# Shaping a small helical binder against Pseudomonas BamE

The surface this binder covered on Pseudomonas BamE, a subunit of the beta-barrel assembly machine, ran from the end of a helix, across a loop of glycine, proline and alanine, and onto neighboring strands. Its middle offered small side chains and backbone, with acidic residues around the edges. The binder was a 65-residue miniprotein with three helices. None of these designs was made or assayed, so every structure and every effect on binding is a prediction.

Target sequence: MIKQSLAFAALLATLGGCATNPENPVDYVTYRHEPLVEQVKIGMTKEQALALGGPASSEMGRTVYPGSCNNYVLNHDGKEQPYYVAFDANDRVQDKGFLTCKEMETNERTKNKL

Starting binder: SDSHLSKKERKEIYRVSKAIVEFMKNNPGGELPKKLRKAFQKLQKKYPKAALEMFGKLLKEAKAQ

Predicted complex (target, then binder):
Amino acid sequence: MIKQSLAFAALLATLGGCATNPENPVDYVTYRHEPLVEQVKIGMTKEQALALGGPASSEMGRTVYPGSCNNYVLNHDGKEQPYYVAFDANDRVQDKGFLTCKEMETNERTKNKL
Amino acid sequence: SDSHLSKKERKEIYRVSKAIVEFMKNNPGGELPKKLRKAFQKLQKKYPKAALEMFGKLLKEAKAQ
């Protein structure tokens, strides 16, 4: 009983408290029907992603890996949530998630410095 | 539905989409003003096909310049 509770705490802390930006898993339920969440897939072109999701709120260049990243602000019943779509050097969707591009870039920098 | 899109609503979709594309062209890397973002999101929610097609068309035309 006590050892299992310490193991759960130790698992959460075993990585030395890495300074990364976690996604909120509830957002995958709340925004599940947003076109960017539901229809944009890894490997799609940037043109296809824009055609499905509409205009980005902003764009930035990536610094850890080549390519670019689009910031979006999703809106479900007035609840706004940042969402990013990251593209590789060939303008293909490489990653996406419930963070800003800046937060995603911080995660990539942290993983590369470990 | 998009099949019942009025002439007035079609003009509004064009106006908002054009303003967004012009902003992106004139402000690379800049943040889209919240007013334009919310205006487009409202049109997209009501007329998803028409709004995305108009934006996509105007964006493609601007990149061809």

Each step made one or two substitutions in the reference, the best design up to that point, and was compared with it.

## Helix 3 and the target's glycine-proline loop

Step 1 was F55Y. In the starting binder, F55 lay on helix 3 with its ring against target G54 and P55. The variant underperformed badly in silico, and no reliable complex was predicted. Tyrosine adds only a hydroxyl, which may have been costly to bury or hard to fit in a nonpolar contact.

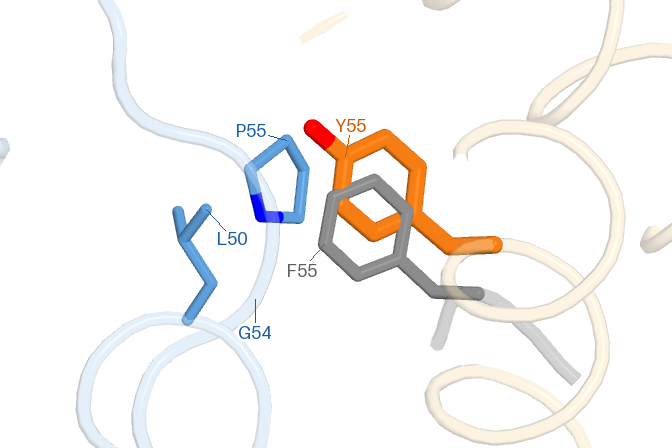
F55Y beside target L50, G54 and P55, with the old side chain in gray, the new one in orange and target residues in blue. These views use one predicted model apiece and draw its polar contacts as dashes; the text follows the consensus of the predictions, so the two can differ.

Step 2, F55L+L59M, replaced the same ring along with binder L59, which only grazed target L50. By the score it was far inferior, and its placement on the target was uncertain. Leucine lacks a flat face to lay over glycine and proline, although the methionine could also have been responsible.

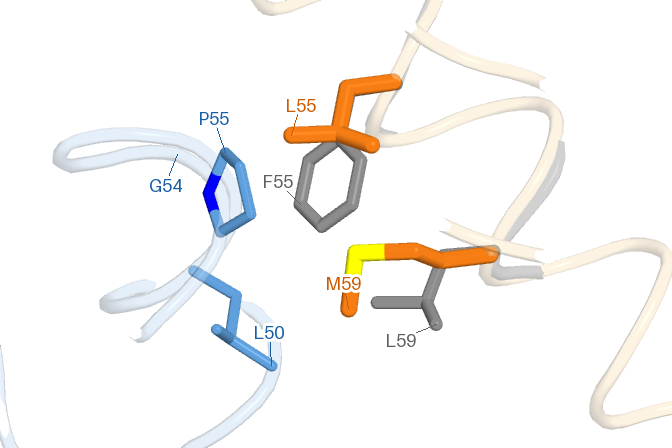
F55L+L59M laid onto the reference pose, near target L50, G54 and P55.

In step 3, F55M alone exchanged the ring on target G54 and P55 for a flexible chain. This design underperformed by a wide margin in silico, again without a dependable pose. Methionine is hydrophobic too, so the position probably needed the ring's shape as well as its greasiness.

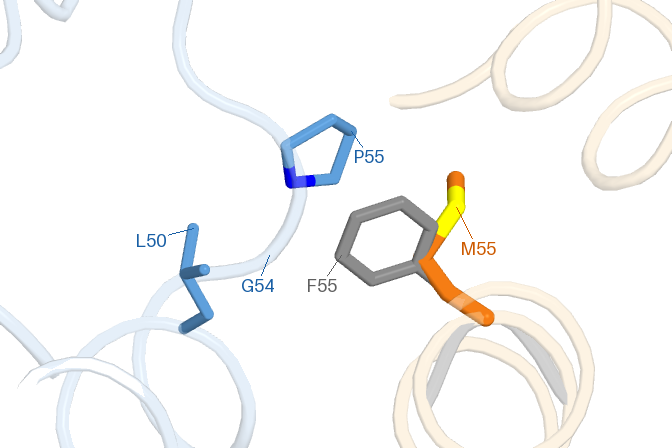
F55M superimposed on the reference pose, with target L50, G54 and P55.

## Around the rim of the interface

Step 4 moved to helix 2 with R37K. Binder R37 rested against target V73 and formed a salt bridge with target E80. The lysine version was much inferior by the score and could not be docked with confidence. Since the charge was preserved, arginine's longer reach and broad guanidinium group likely mattered for meeting both partners.

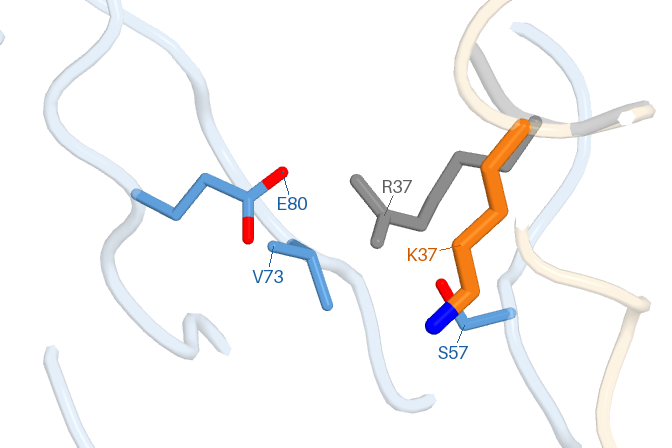
R37K placed on the reference pose, with target S57, V73 and E80.

L52Y, in step 5, changed a helix 3 leucine that touched the target's own L52, which happens to share its number. The result underperformed heavily in silico, with no trustworthy binding mode. A larger, rigid ring with a polar tip may have fitted poorly where two leucines had met.

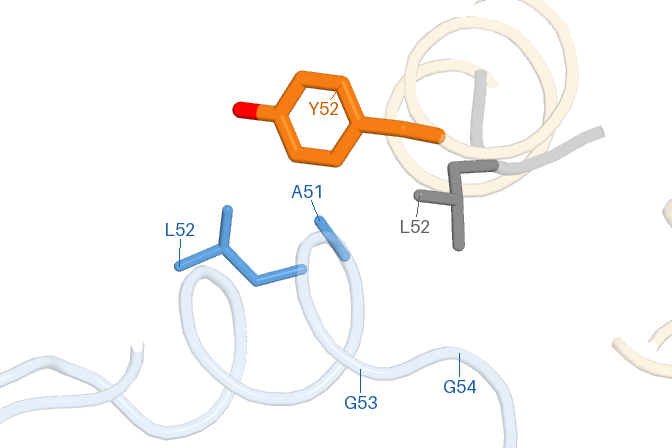
Binder L52Y near target A51, L52, G53 and G54.

Step 6 was E31N+L32I, in the loop between the binder's first two helices. E31 brushed target S57 and S58, while L32 lay against S57 and shared a backbone hydrogen bond with it. The pair proved far inferior by the score, and no clear pose emerged. Isoleucine branches close to the backbone and might have disturbed that pairing, but its effect could not be separated from the asparagine's.

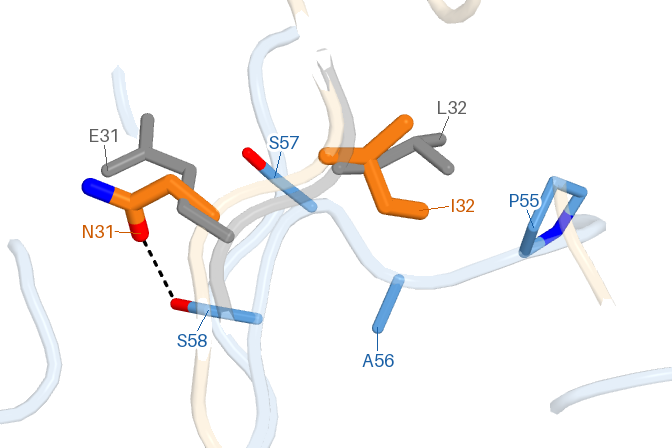
E31N+L32I beside target P55, A56, S57 and S58.

Step 7 made M24R on helix 1, where the methionine had only faint contact with target E59. It outperformed the reference by a wide margin in silico. The arginine formed a salt bridge with E59, lay against target A56 and hydrogen-bonded to the A56 backbone. A long, positive hydrogen-bond donor apparently suited this spot, where an acid and exposed backbone offered partners that methionine could hardly use. The M24R design became the reference.

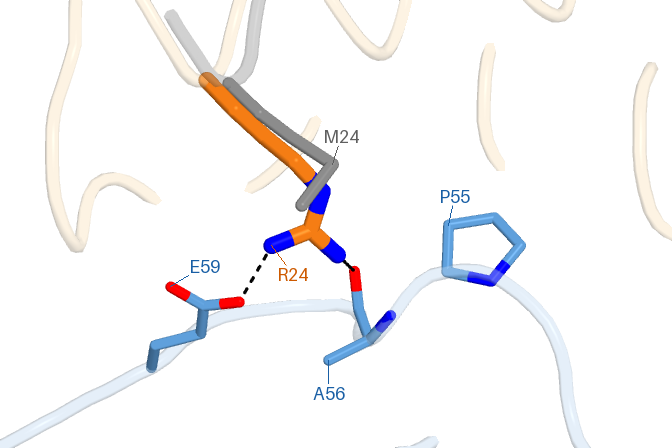
M24R with target P55, A56 and E59.

## Around target P55 and the adjoining strands

Step 8 combined E31Q+F55M. In the new reference, binder E31 hydrogen-bonded to target S57 and S58, and F55 still covered G54 and P55. The combination was markedly inferior by the score. Q31 touched S58 but made neither hydrogen bond, and M55 kept P55 while losing G54. Binder L59 picked up a contact with target L50, evidently too little to compensate. Either substitution could have hurt, and F55M had already done so alone.

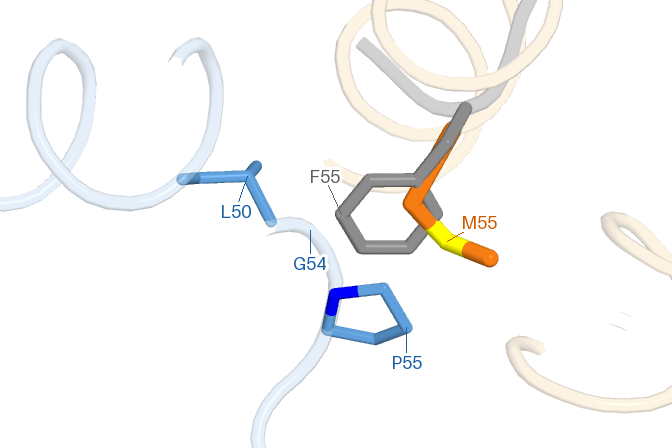
F55M against target L50, G54 and P55.

In step 9, S1G+F40Y altered the binder's first residue, which had no persistent contact with the target, and a helix 2 ring that sat on target P55. The design underperformed severely in silico. G1 made no lasting contact either, and Y40 still sat on P55, so the contacts did not explain the drop.

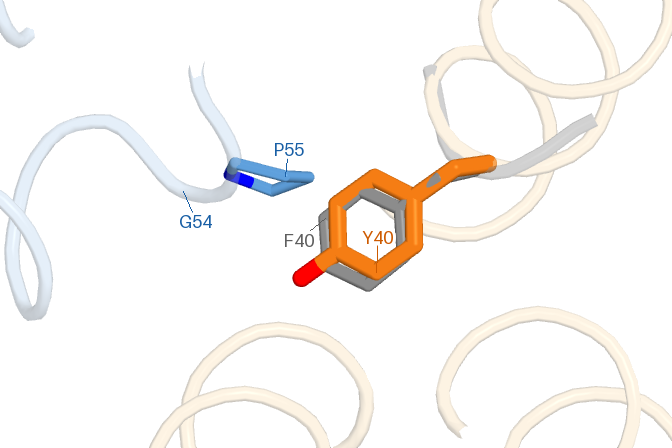
F40Y next to target G54 and P55.

Step 10, R37L+Q44F, put two hydrophobic residues on helix 2. R37 had engaged target V73 and E80, whereas Q44 only skimmed target L52 and G53. By the score this was far inferior, and the complex was not reliably predicted. Leucine cannot form the salt bridge to E80, a plausible cost, though the bulky phenylalanine may have added its own.

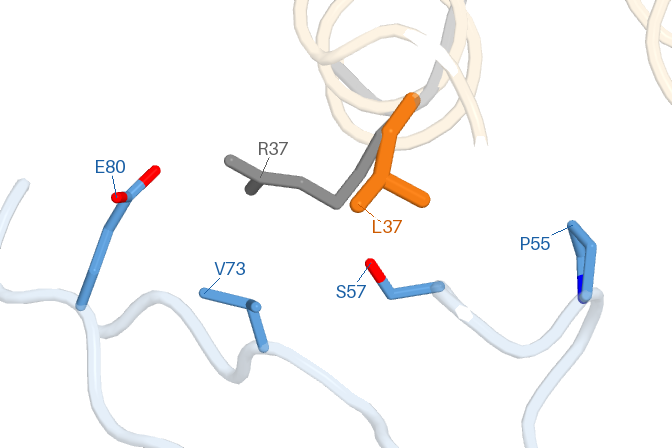
R37L overlaid on the reference pose, with target P55, S57, V73 and E80.

R24Y+R37G followed in step 11, replacing the arginine at target A56 and E59 and the one at V73 and E80. The variant greatly underperformed in silico and had no convincing pose. Neither new residue can make a salt bridge, and glycine tends to weaken a helix, so there were several likely causes.

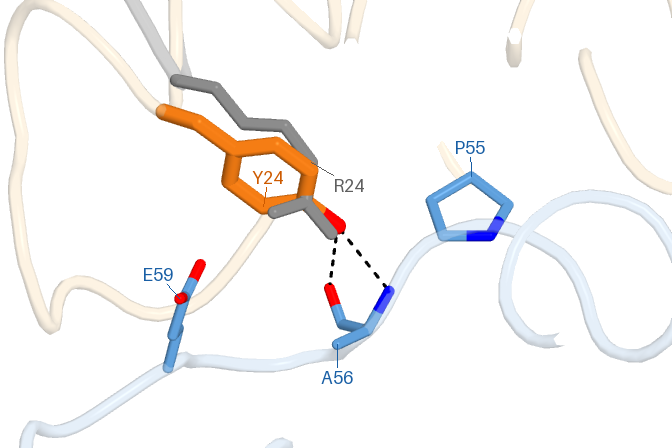
R24Y near target P55, A56 and E59.

Step 12 was I20A+F40Y, changing residues on helices 1 and 2 that both pressed on target P55. This design was superior to the reference by the score. A20 kept its contact with P55, and Y40 covered G54 as well as P55. Elsewhere, binder R24 added a hydrogen bond to the backbone of target S57 and packed against E59, while binder L32 reached P55.

Trimming isoleucine to alanine may have made room for the tyrosine and let the binder settle around the proline. That would fit the different result when F40Y accompanied S1G, but neither I20A nor F40Y was tried alone, so the credit belonged to the pair. Both were carried into the new reference, alongside M24R.

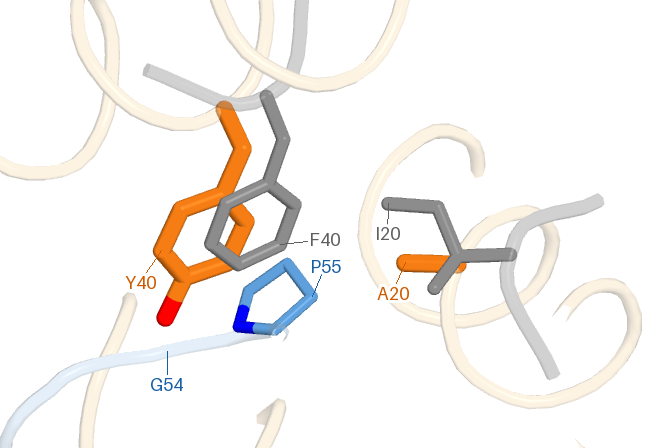
I20A+F40Y around target G54 and P55.

## The two aromatic rings

Step 13 tried F55Y on this background, where binder F55 touched target L50 in addition to G54 and P55. It underperformed sharply in silico. Y55 stayed on G54 and P55 but lost L50. As in step 1, the hydroxyl seemed a poor match for this nonpolar spot.

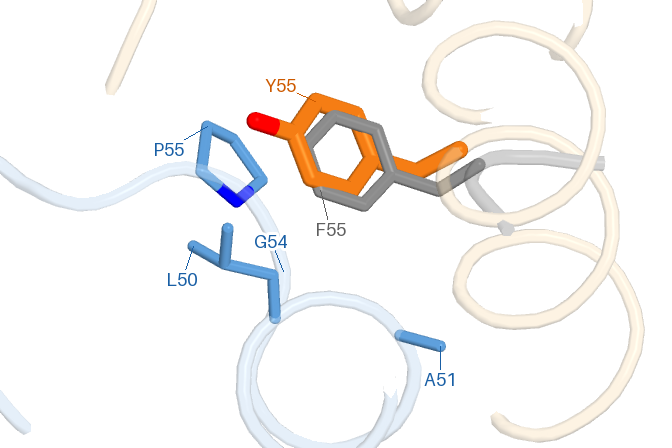
F55Y with target L50, A51, G54 and P55.

With Y40D, step 14 replaced the other ring lying over target G54 and P55. The aspartate design was far inferior by the score and lacked a credible docked position. A short, charged side chain probably could not cover the proline, and it would have had no positive partner on that loop.

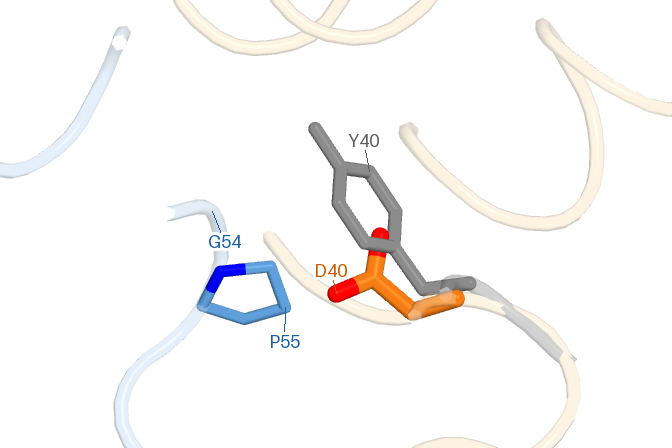
Y40D laid onto the reference pose, beside target G54 and P55.

## The flanks and the target's central strands

Step 15 introduced P28E+K60E. Binder P28, in the loop, lightly touched target E59, and K60 on helix 3 lay against target E47. In silico, the variant underperformed substantially. Neither glutamate kept a stable contact with the target, although binder K63 gained a salt bridge to E47 and binder E31 a hydrogen bond to S57. Both substitutions put an acid near a target acid, so repulsion was a reasonable explanation, perhaps compounded by losing proline's hold on the loop's shape.

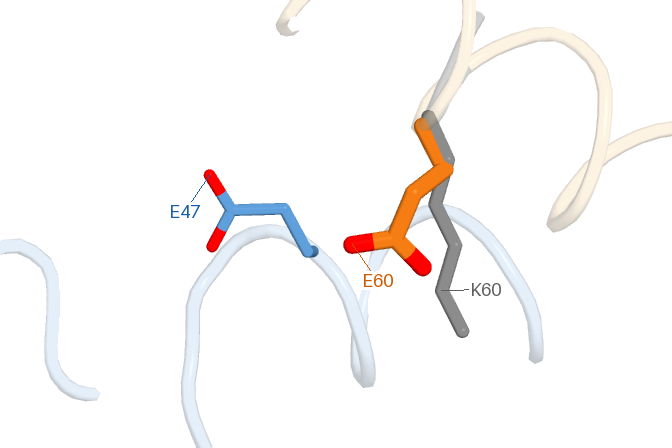
K60E and target E47.

Step 16 was R24N+L32T. Binder R24 had bonded to the backbone of target A56 and S57 and paired with E59, while L32 touched P55 and S57 and made its backbone hydrogen bond to S57. The outcome was much inferior by the score, with the binding mode left unresolved. Asparagine is short and neutral, and threonine offers less hydrophobic surface than leucine, so either could have loosened this side of the interface.

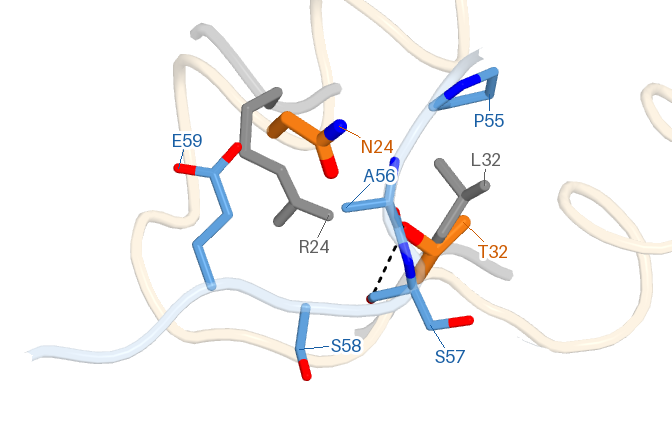
R24N+L32T along target P55, A56, S57, S58 and E59.

In step 17, A62K changed a residue near the end of helix 3 that had no regular contact with the target. The design underperformed by a large margin in silico. K62 had no such contact either, leaving the loss unexplained by the interface.

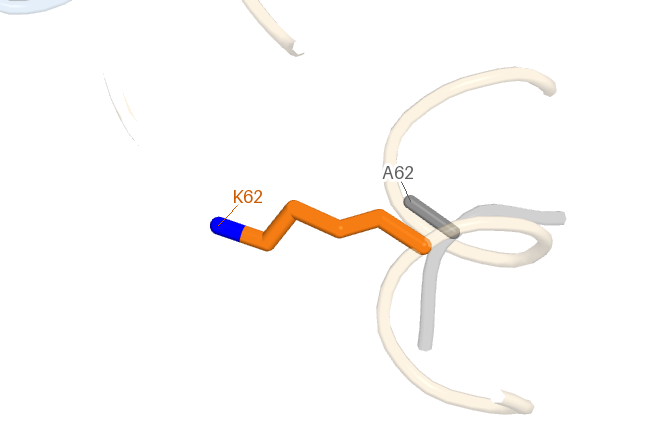
A62K, with no target residue close enough to be drawn.

Step 18, Y40S+Q41E, replaced the ring on target G54 and P55 and the neighboring glutamine, which hydrogen-bonded to the backbone of target V73. It came out far inferior by the score and yielded no dependable pose. Serine likely left the proline poorly covered, and glutamate lacks glutamine's hydrogen-bond donor, but the two effects were not isolated.

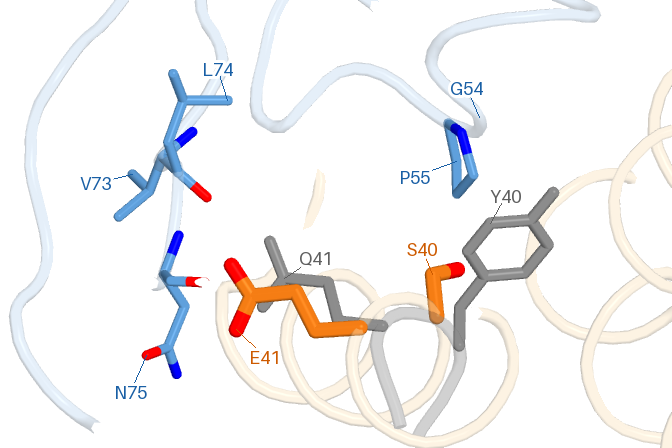
Y40S+Q41E superimposed on the reference pose, with target G54, P55, V73, L74 and N75.

## The interface as a whole

The best design was the one from step 12, carrying I20A+M24R+F40Y. It far outperformed the starting binder in silico, and its interface was predicted with confidence.

Final binder: SDSHLSKKERKEIYRVSKAAVEFRKNNPGGELPKKLRKAYQKLQKKYPKAALEMFGKLLKEAKAQ

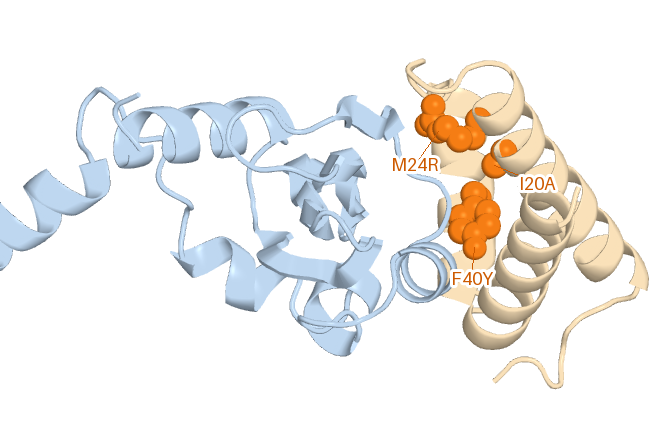
The final complex, with the target in pale blue, the binder in pale orange and the side chains that differ from the start as orange spheres.

At the center, the predictions favored a close, largely nonpolar fit around target G54 and P55. Binder position 55 did best as phenylalanine, which also reached target L50. Position 40 favored a ring, with tyrosine preferred only in company with the small alanine at 20. Binder L32 added packing and a backbone hydrogen bond to target S57, while binder L52 and L59 met target L52 and L50.

At the edges, they favored arginine at binder 24, for target E59 and the A56 and S57 backbone, and arginine at 37, for target V73 and E80. The best design also kept Q41 and Q44 bonded to the backbone of target V73 and L52, and K60 beside target E47, though none of these was varied alone.

The predictions argued against tyrosine or methionine at binder 55, aspartate at 40, tyrosine at 52 and lysine at either 37 or 62. Less directly, they discouraged small replacements for R24 and acids facing target E47 and E59.